The target is a DUF4426 domain-containing protein from Lysobacter, and the sequence shown may be just one domain of it.

Target sequence: MKPWPTLGLLLLLVGCRGEPPSPPAAAQVPAPAETRVGDVIVRASTLPTMQLNEAMARSYGVERTEGSVLIVVGLRRESATGEKAIPGTVNATATDLFGRAQTITMHEVESAGYVDHVGVVPVSMPDTLRFRIRAQPQGAALATLEFHRDFFPPR

The site spans the target's V29–P32 loop, a stretch from L47 to M56, and strands bearing E34, R36, R43, E78, Y114 and D116. The binder is a 65-residue minibinder with five strands.

Starting binder: MEEIVPTDDGYWKIITRPGKYKDDDGDIIDVTVVELTDYRKGKKSIQIFIFDRDTNQLVALFHIQ

All structures and binding effects here are computational estimates, and none has been tested by experiment. Each design is built on and compared with the template, the best binder up to that point. Substitutions always refer to the binder.

## Design 1: position 47

Q: Binder Q47, on strand 4, only grazes target P32 and R43. What does Q47M do?

A: It is predicted to be neutral, and the template stays. The pose shifts, and methionine brushes the same residues plus target S45. Neither side chain seems close enough to matter much.

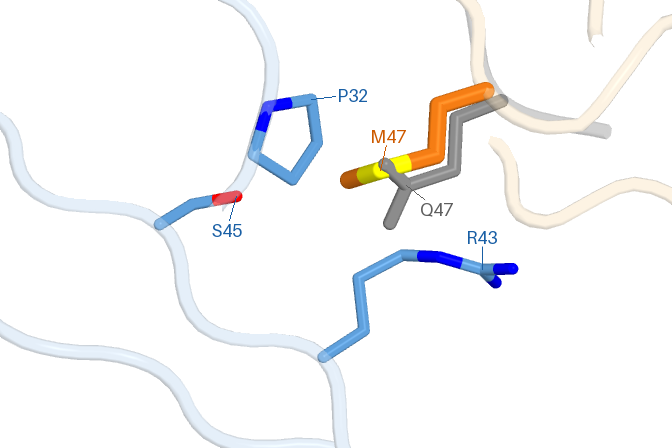
Q47M near target P32, R43 and S45, with the old side chain gray, the new one orange and target residues blue. Each close-up shows one of several predicted models, with close polar atoms joined by dashes; the discussion ignores those that don't recur across predictions.

## Design 2: position 63

Q: Binder H63, on strand 5, rests against target Y114 and hydrogen-bonds to D116. How does H63R fare?

A: Computed binding drops sharply, so H63 stays. The variant cannot be placed reliably on the target. Arginine could in principle pair with aspartate, but may be too long for the spot where the compact ring sits.

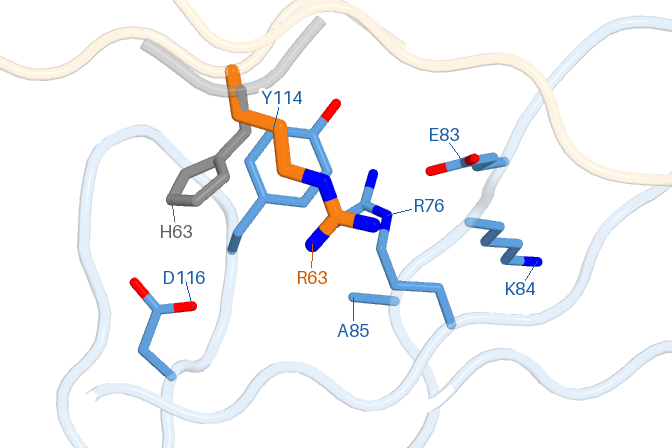
H63R laid onto the earlier pose, near target R76, Y114 and D116.

## Design 3: positions 3, 17 and 59

Q: Binder E3 has no lasting target contact, R17 skims target L12, and V59 leans on target N53. What follows from E3L+R17Q+V59I?

A: Predicted affinity is about the same, and the template is unchanged. Binder L3 and Q17 make no steady contact, while I59 still meets target N53, as suits a similar branched side chain. The pose shifts, and binder K41 loses its salt bridge to target E78.

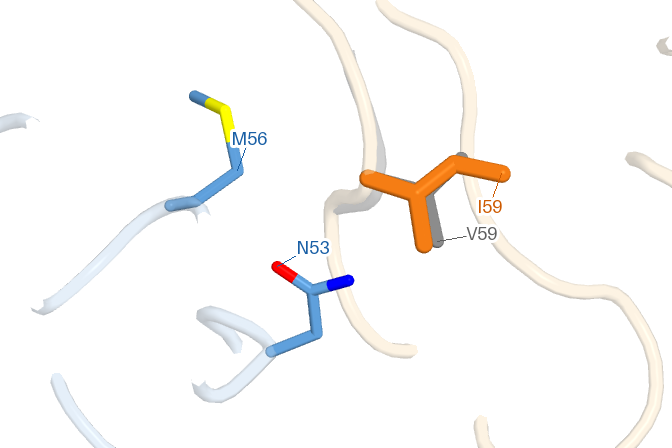
V59I beside target N53 and M56.

## Design 4: positions 17, 51 and 57

Q: Binder R17 skims target L12, F51 lies against target V29, L47 and Q51, and Q57 against target Q51, L52 and N53. How does R17Y+F51H+Q57D rank?

A: It ranks worse and is dropped, with its binding pose uncertain. A polar ring among nonpolar groups, or a shorter, charged residue at 57, could be responsible, but the three effects cannot be separated.

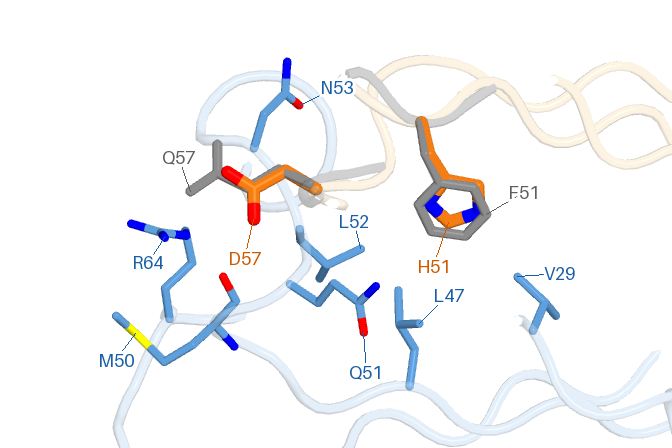
F51H and Q57D laid onto the earlier pose, near target V29, L47, Q51, L52 and N53.

## Design 5: position 21

Q: Binder Y21, on strand 2, touches target L11. What is the effect of Y21M?

A: Computed binding hardly moves, and the template stays. Methionine finds no steady partner, which suggests that the contact with target L11 contributes little.

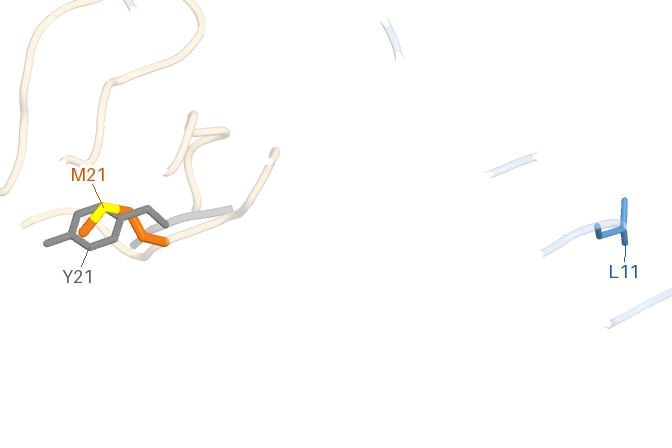
Y21M with target L11.

## Design 6: position 36

Q: Binder L36, on strand 3, sits against target P32. What happens with L36F?

A: Predicted affinity is higher, and this becomes the template. The ring covers target V29, P30, A31 and P32, and a broad, flat face probably suits this nonpolar loop better than leucine does. The pose also shifts: binder W12 takes over contact with target A31 from V5 and I14, and binder D38 comes close to target E34.

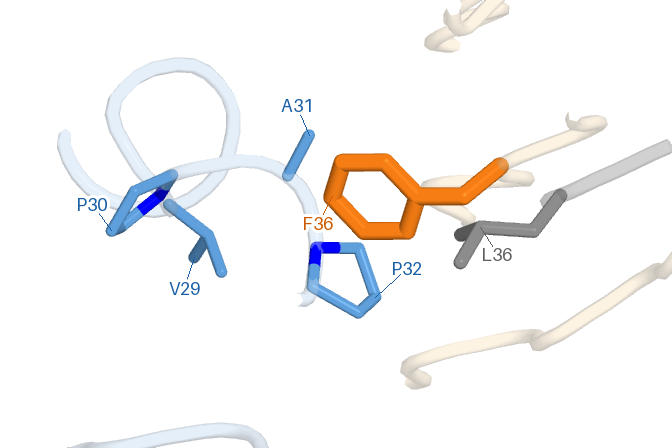
L36F along target V29, P30, A31 and P32.

## Design 7: positions 45, 56 and 59

Q: Binder S45 hydrogen-bonds to target R43 and E83, N56 has a backbone hydrogen bond with target Q51, and V59 touches target N53. What does S45E+N56V+V59P do?

A: The set is predicted to be strongly deleterious and is discarded. No dependable pose emerges. Glutamate might repel target E83, and proline, lacking a backbone NH, might distort strand 5, though no single cause is isolated.

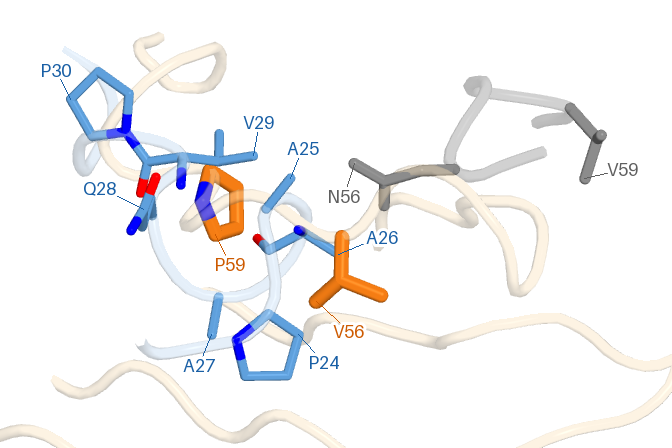
N56V and V59P laid onto the earlier pose, with target P24 through P30.

## Design 8: position 63

Q: With F36 in the template, binder H63 still contacts target Y114 and D116. How does H63R behave here?

A: It ranks far worse and is not kept. The placement is again unreliable, so the shift that came with F36 apparently does not help arginine fit.

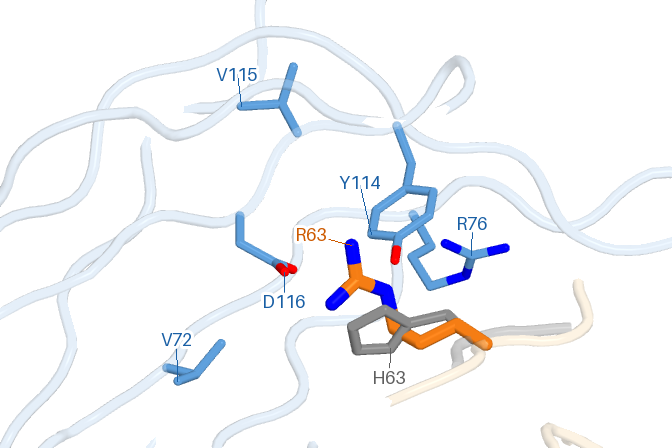
H63R laid onto the earlier pose, near target R76, Y114, V115 and D116.

## Design 9: position 51

Q: Binder F51, on strand 4, spans target V29, L47 and Q51. What comes of F51L?

A: Computed binding goes down, so F51 remains. Leucine keeps only target V29, apparently being too small to bridge the patch. Elsewhere, binder H63 gains contact with target R76, while binder L61 loses a backbone hydrogen bond to target Y114.

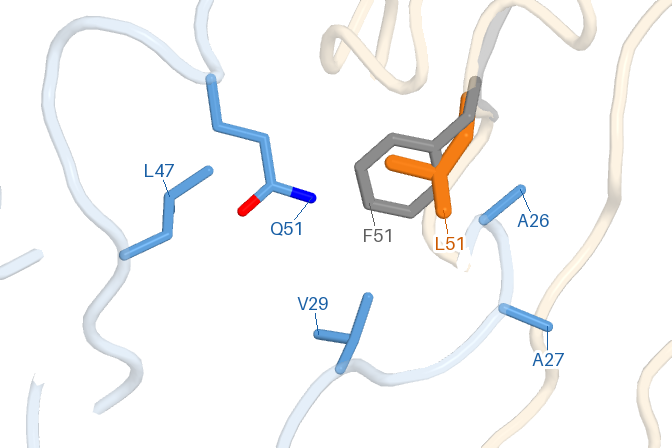
F51L among target V29, L47 and Q51.

## Design 10: position 56

Q: Binder N56, on strand 5, shares a backbone hydrogen bond with target Q51. How does N56T compare?

A: Predicted affinity is lower, and N56 is retained. Threonine makes only a glancing contact with target Q51, perhaps because its branching favors a different backbone shape. Binder R40 also loses contact with target E34, and binder L61 its bond to target Y114.

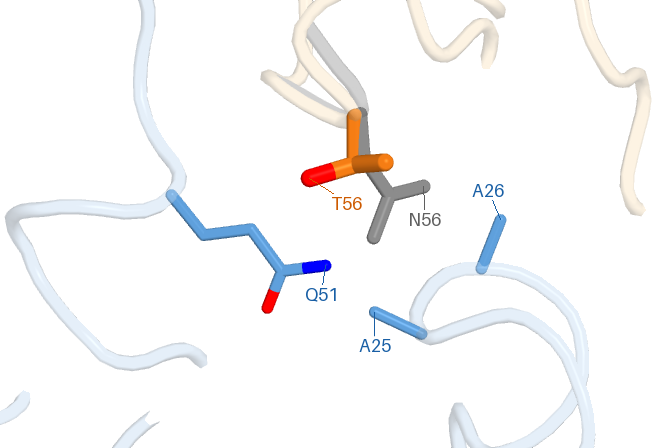
N56T near target A25, A26 and Q51.

## Design 11: position 57

Q: Binder Q57 lies along target Q51, L52 and N53. What does Q57N, one carbon shorter, do?

A: It is predicted to be deleterious, leaving the template as it is. Asparagine touches the same three residues, so local contacts do not explain the result. The distant contacts lost in design 10 disappear here too, possibly reflecting a subtle change in seating.

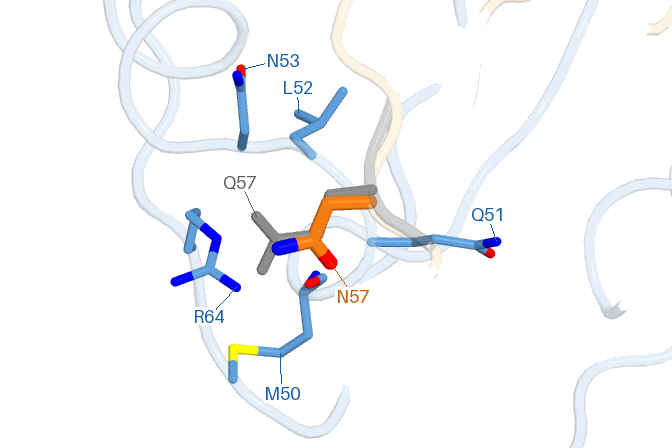
Q57N alongside target Q51, L52 and N53.

## Design 12: position 38

Q: In the template, binder D38 on strand 3 sits near target E34. What is the outcome of D38K?

A: This design ranks better and becomes the template. Lysine forms a salt bridge with target E34, and turning repulsion into attraction probably outweighs its new proximity to the positive target R36. Nearby, binder D9 gains a salt bridge to target R36 while approaching E34, and binder W12 gains contact with target R43.

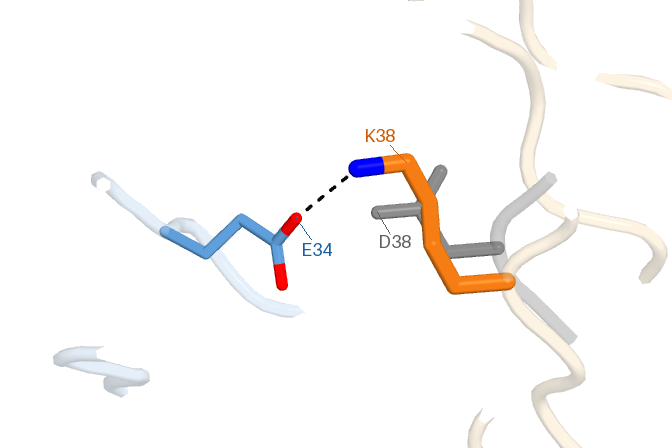
D38K facing target E34.

## Design 13: position 63

Q: Binder H63 now touches target Y114, shares a backbone hydrogen bond with it, and hydrogen-bonds to target D116. What does H63R do alongside F36 and K38?

A: Predicted affinity is much lower, and histidine stays. The pose is once more unresolved. The same result on three templates points to a local requirement, plausibly histidine's size and hydrogen-bond geometry.

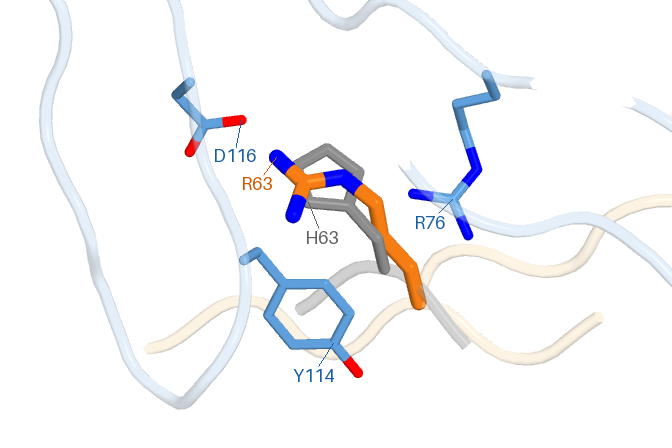
H63R laid onto the earlier pose, beside target R76, Y114 and D116.

## Design 14: position 16

Q: Binder T16, on strand 2, has no persistent target contact. How does T16S rank?

A: It ranks about level with the template, which stays. Serine makes no lasting contact either, so the missing methyl group seems to matter little.

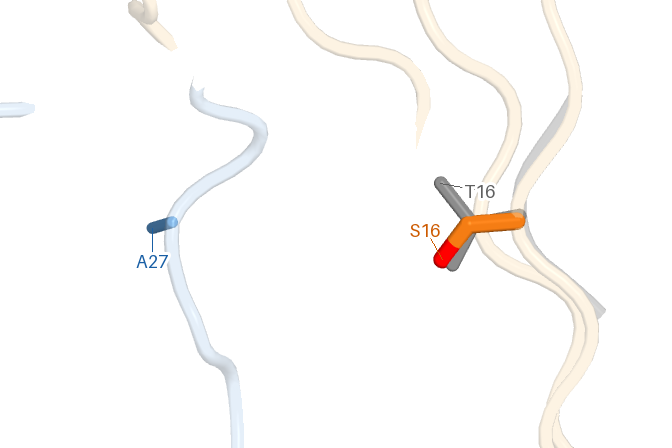
T16S near target A27.

## Design 15: positions 9, 38 and 49

Q: Binder D9 pairs with target R36 and lies near E34, K38 pairs with target E34, and F49 grazes target V29 and S45. What results from D9E+K38L+F49D?

A: Computed binding falls steeply, and the set is dropped. Its position on the target is uncertain. Leucine cannot form the lysine's salt bridge, and aspartate puts a charge near the nonpolar target V29. Either could contribute, as could the longer acid at 9.

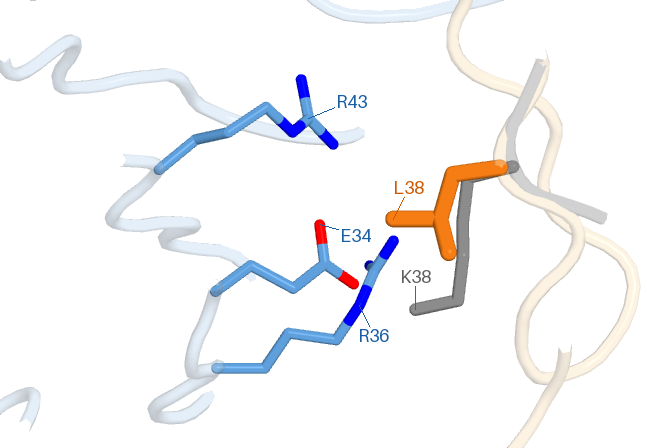
K38L laid onto the earlier pose, near target E34, R36 and R43.

## Design 16: positions 40, 58 and 59

Q: Binder R40 lies against target R36 and pairs with E78. Binder L58 nestles among target L47, L52 and M56, with backbone-to-backbone hydrogen bonds to Q51 and N53, and binder V59 touches target N53. How does R40Y+L58Q+V59P fare?

A: It ranks far worse and is set aside, with no trustworthy pose. The set removes a charge, makes a hydrophobic anchor polar and puts proline next to the backbone pairing. Design 7 also contains V59P, which makes proline a suspect without singling it out.

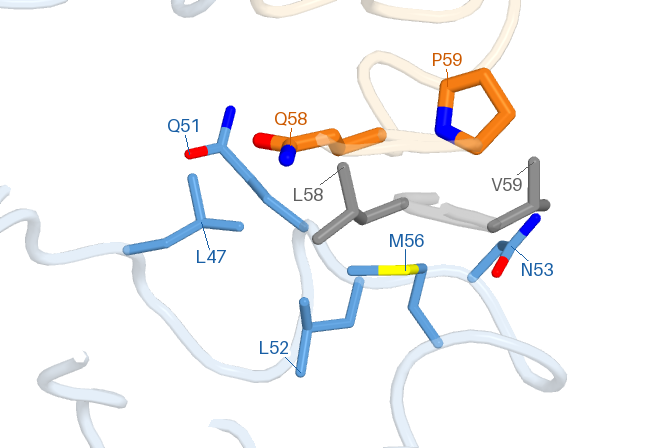
L58Q and V59P near target L47, Q51, L52, N53 and M56.

## Design 17: position 36

Q: Binder F36 covers target V29 through P32. What does F36L do with K38 present?

A: The reversal is predicted to be strongly deleterious, so F36 stays. The pose becomes uncertain, consistent with the ring helping to seat the binder on this loop. Because the starting binder docks with leucine here, the size of the loss may depend on having K38 nearby.

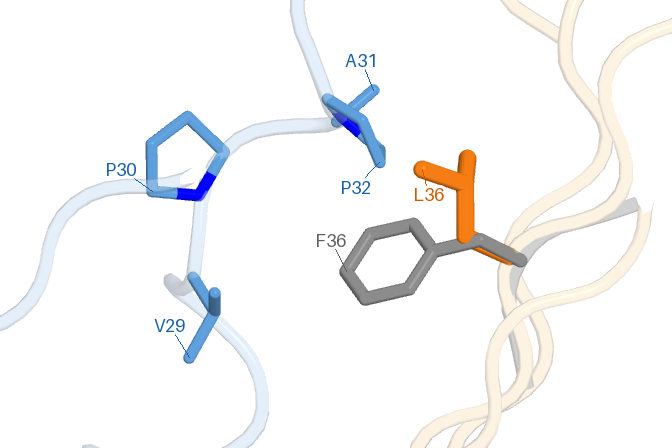
F36L laid onto the earlier pose, along target V29, P30, A31 and P32.

## Design 18: positions 1, 49 and 64

Q: Binder M1 and I64 have no steady target contacts, and F49 on strand 4 lightly touches target V29 and S45. What does M1A+F49W+I64R do?

A: Computed binding goes up, and all three enter the template. Binder W49 presses against target V29, S45 and L47, while binder A1 makes no steady contact and binder R64 only brushes target Y114. Binder F51 loses contact with target Q51. The larger ring filling space is a plausible explanation, but F49W is never tested alone.

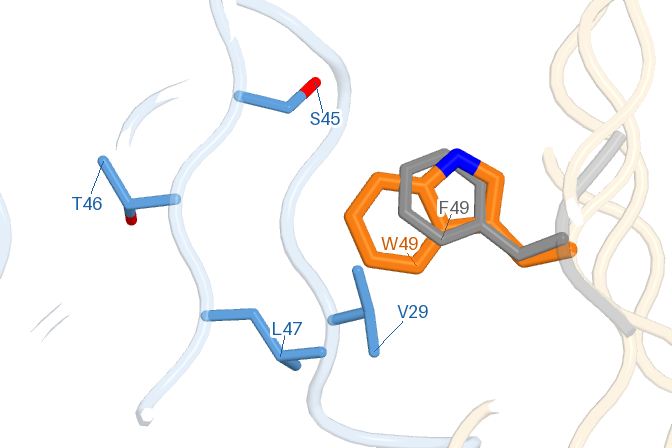
F49W against target V29, S45, T46 and L47.

## Design 19: position 40

Q: Binder R40, on strand 3, forms a salt bridge with target E78 and rests against the like-charged target R36. What is the effect of R40D?

A: Predicted affinity is lower, so R40 is kept. Aspartate pairs with target R36 but now sits near the negative E78, and binder V34 loses contact with target A26. One attraction and one repulsion remain, so arginine's advantage may lie in its reach and contact surface.

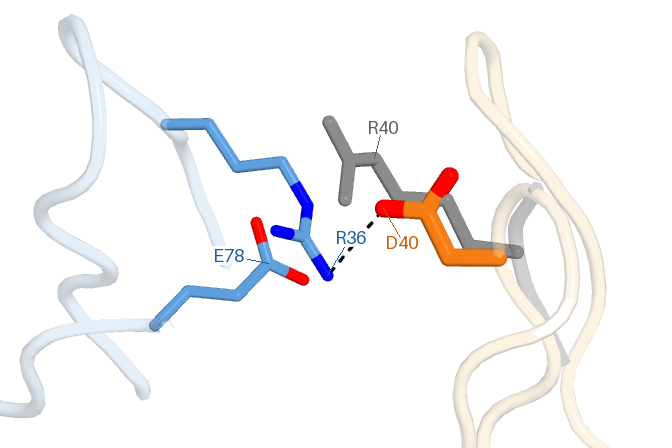
R40D with target R36 and E78.

## The resulting binder

The best overall is design 18, which carries M1A+L36F+D38K+F49W+I64R. It ranks far better than the starting binder, and its interface is predicted with confidence.

Final binder: AEEIVPTDDGYWKIITRPGKYKDDDGDIIDVTVVEFTKYRKGKKSIQIWIFDRDTNQLVALFHRQ

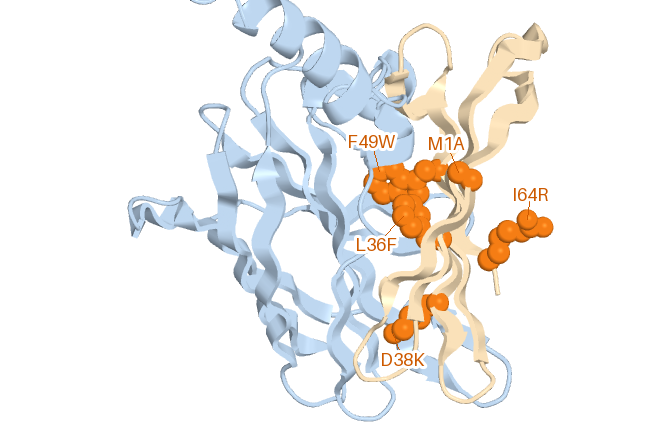
The whole final complex, with the target pale blue, the binder pale orange and side chains that differ from the start as orange spheres.

## What this target wants

The predictions favor large aromatic side chains over the target's nonpolar surface. Binder F36 covers the V29–P32 loop, and binder F51 bridges target V29 and L47; leucine ranks worse at both positions. Binder W49 adds contact with the same patch, although its benefit is seen only in combination.

Along strand 5, the models favor keeping binder N56, Q57 and L58 against target Q51–N53, with L58 supplying both backbone hydrogen bonds and a hydrophobic side chain. Binder H63 is preferred beside target Y114. On strand 3, they favor long, positive side chains: binder K38 for target E34 and binder R40 for target E78.

The substitutions to avoid, on these predictions, are arginine at 63, aspartate at 38 or 40, threonine at 56 and asparagine at 57. Proline at 59 and polar replacements at 49, 51 or 58 are also suspect, though they appear only in combined designs. The changes tried at binder positions 3, 16, 21 and 47 make little computed difference.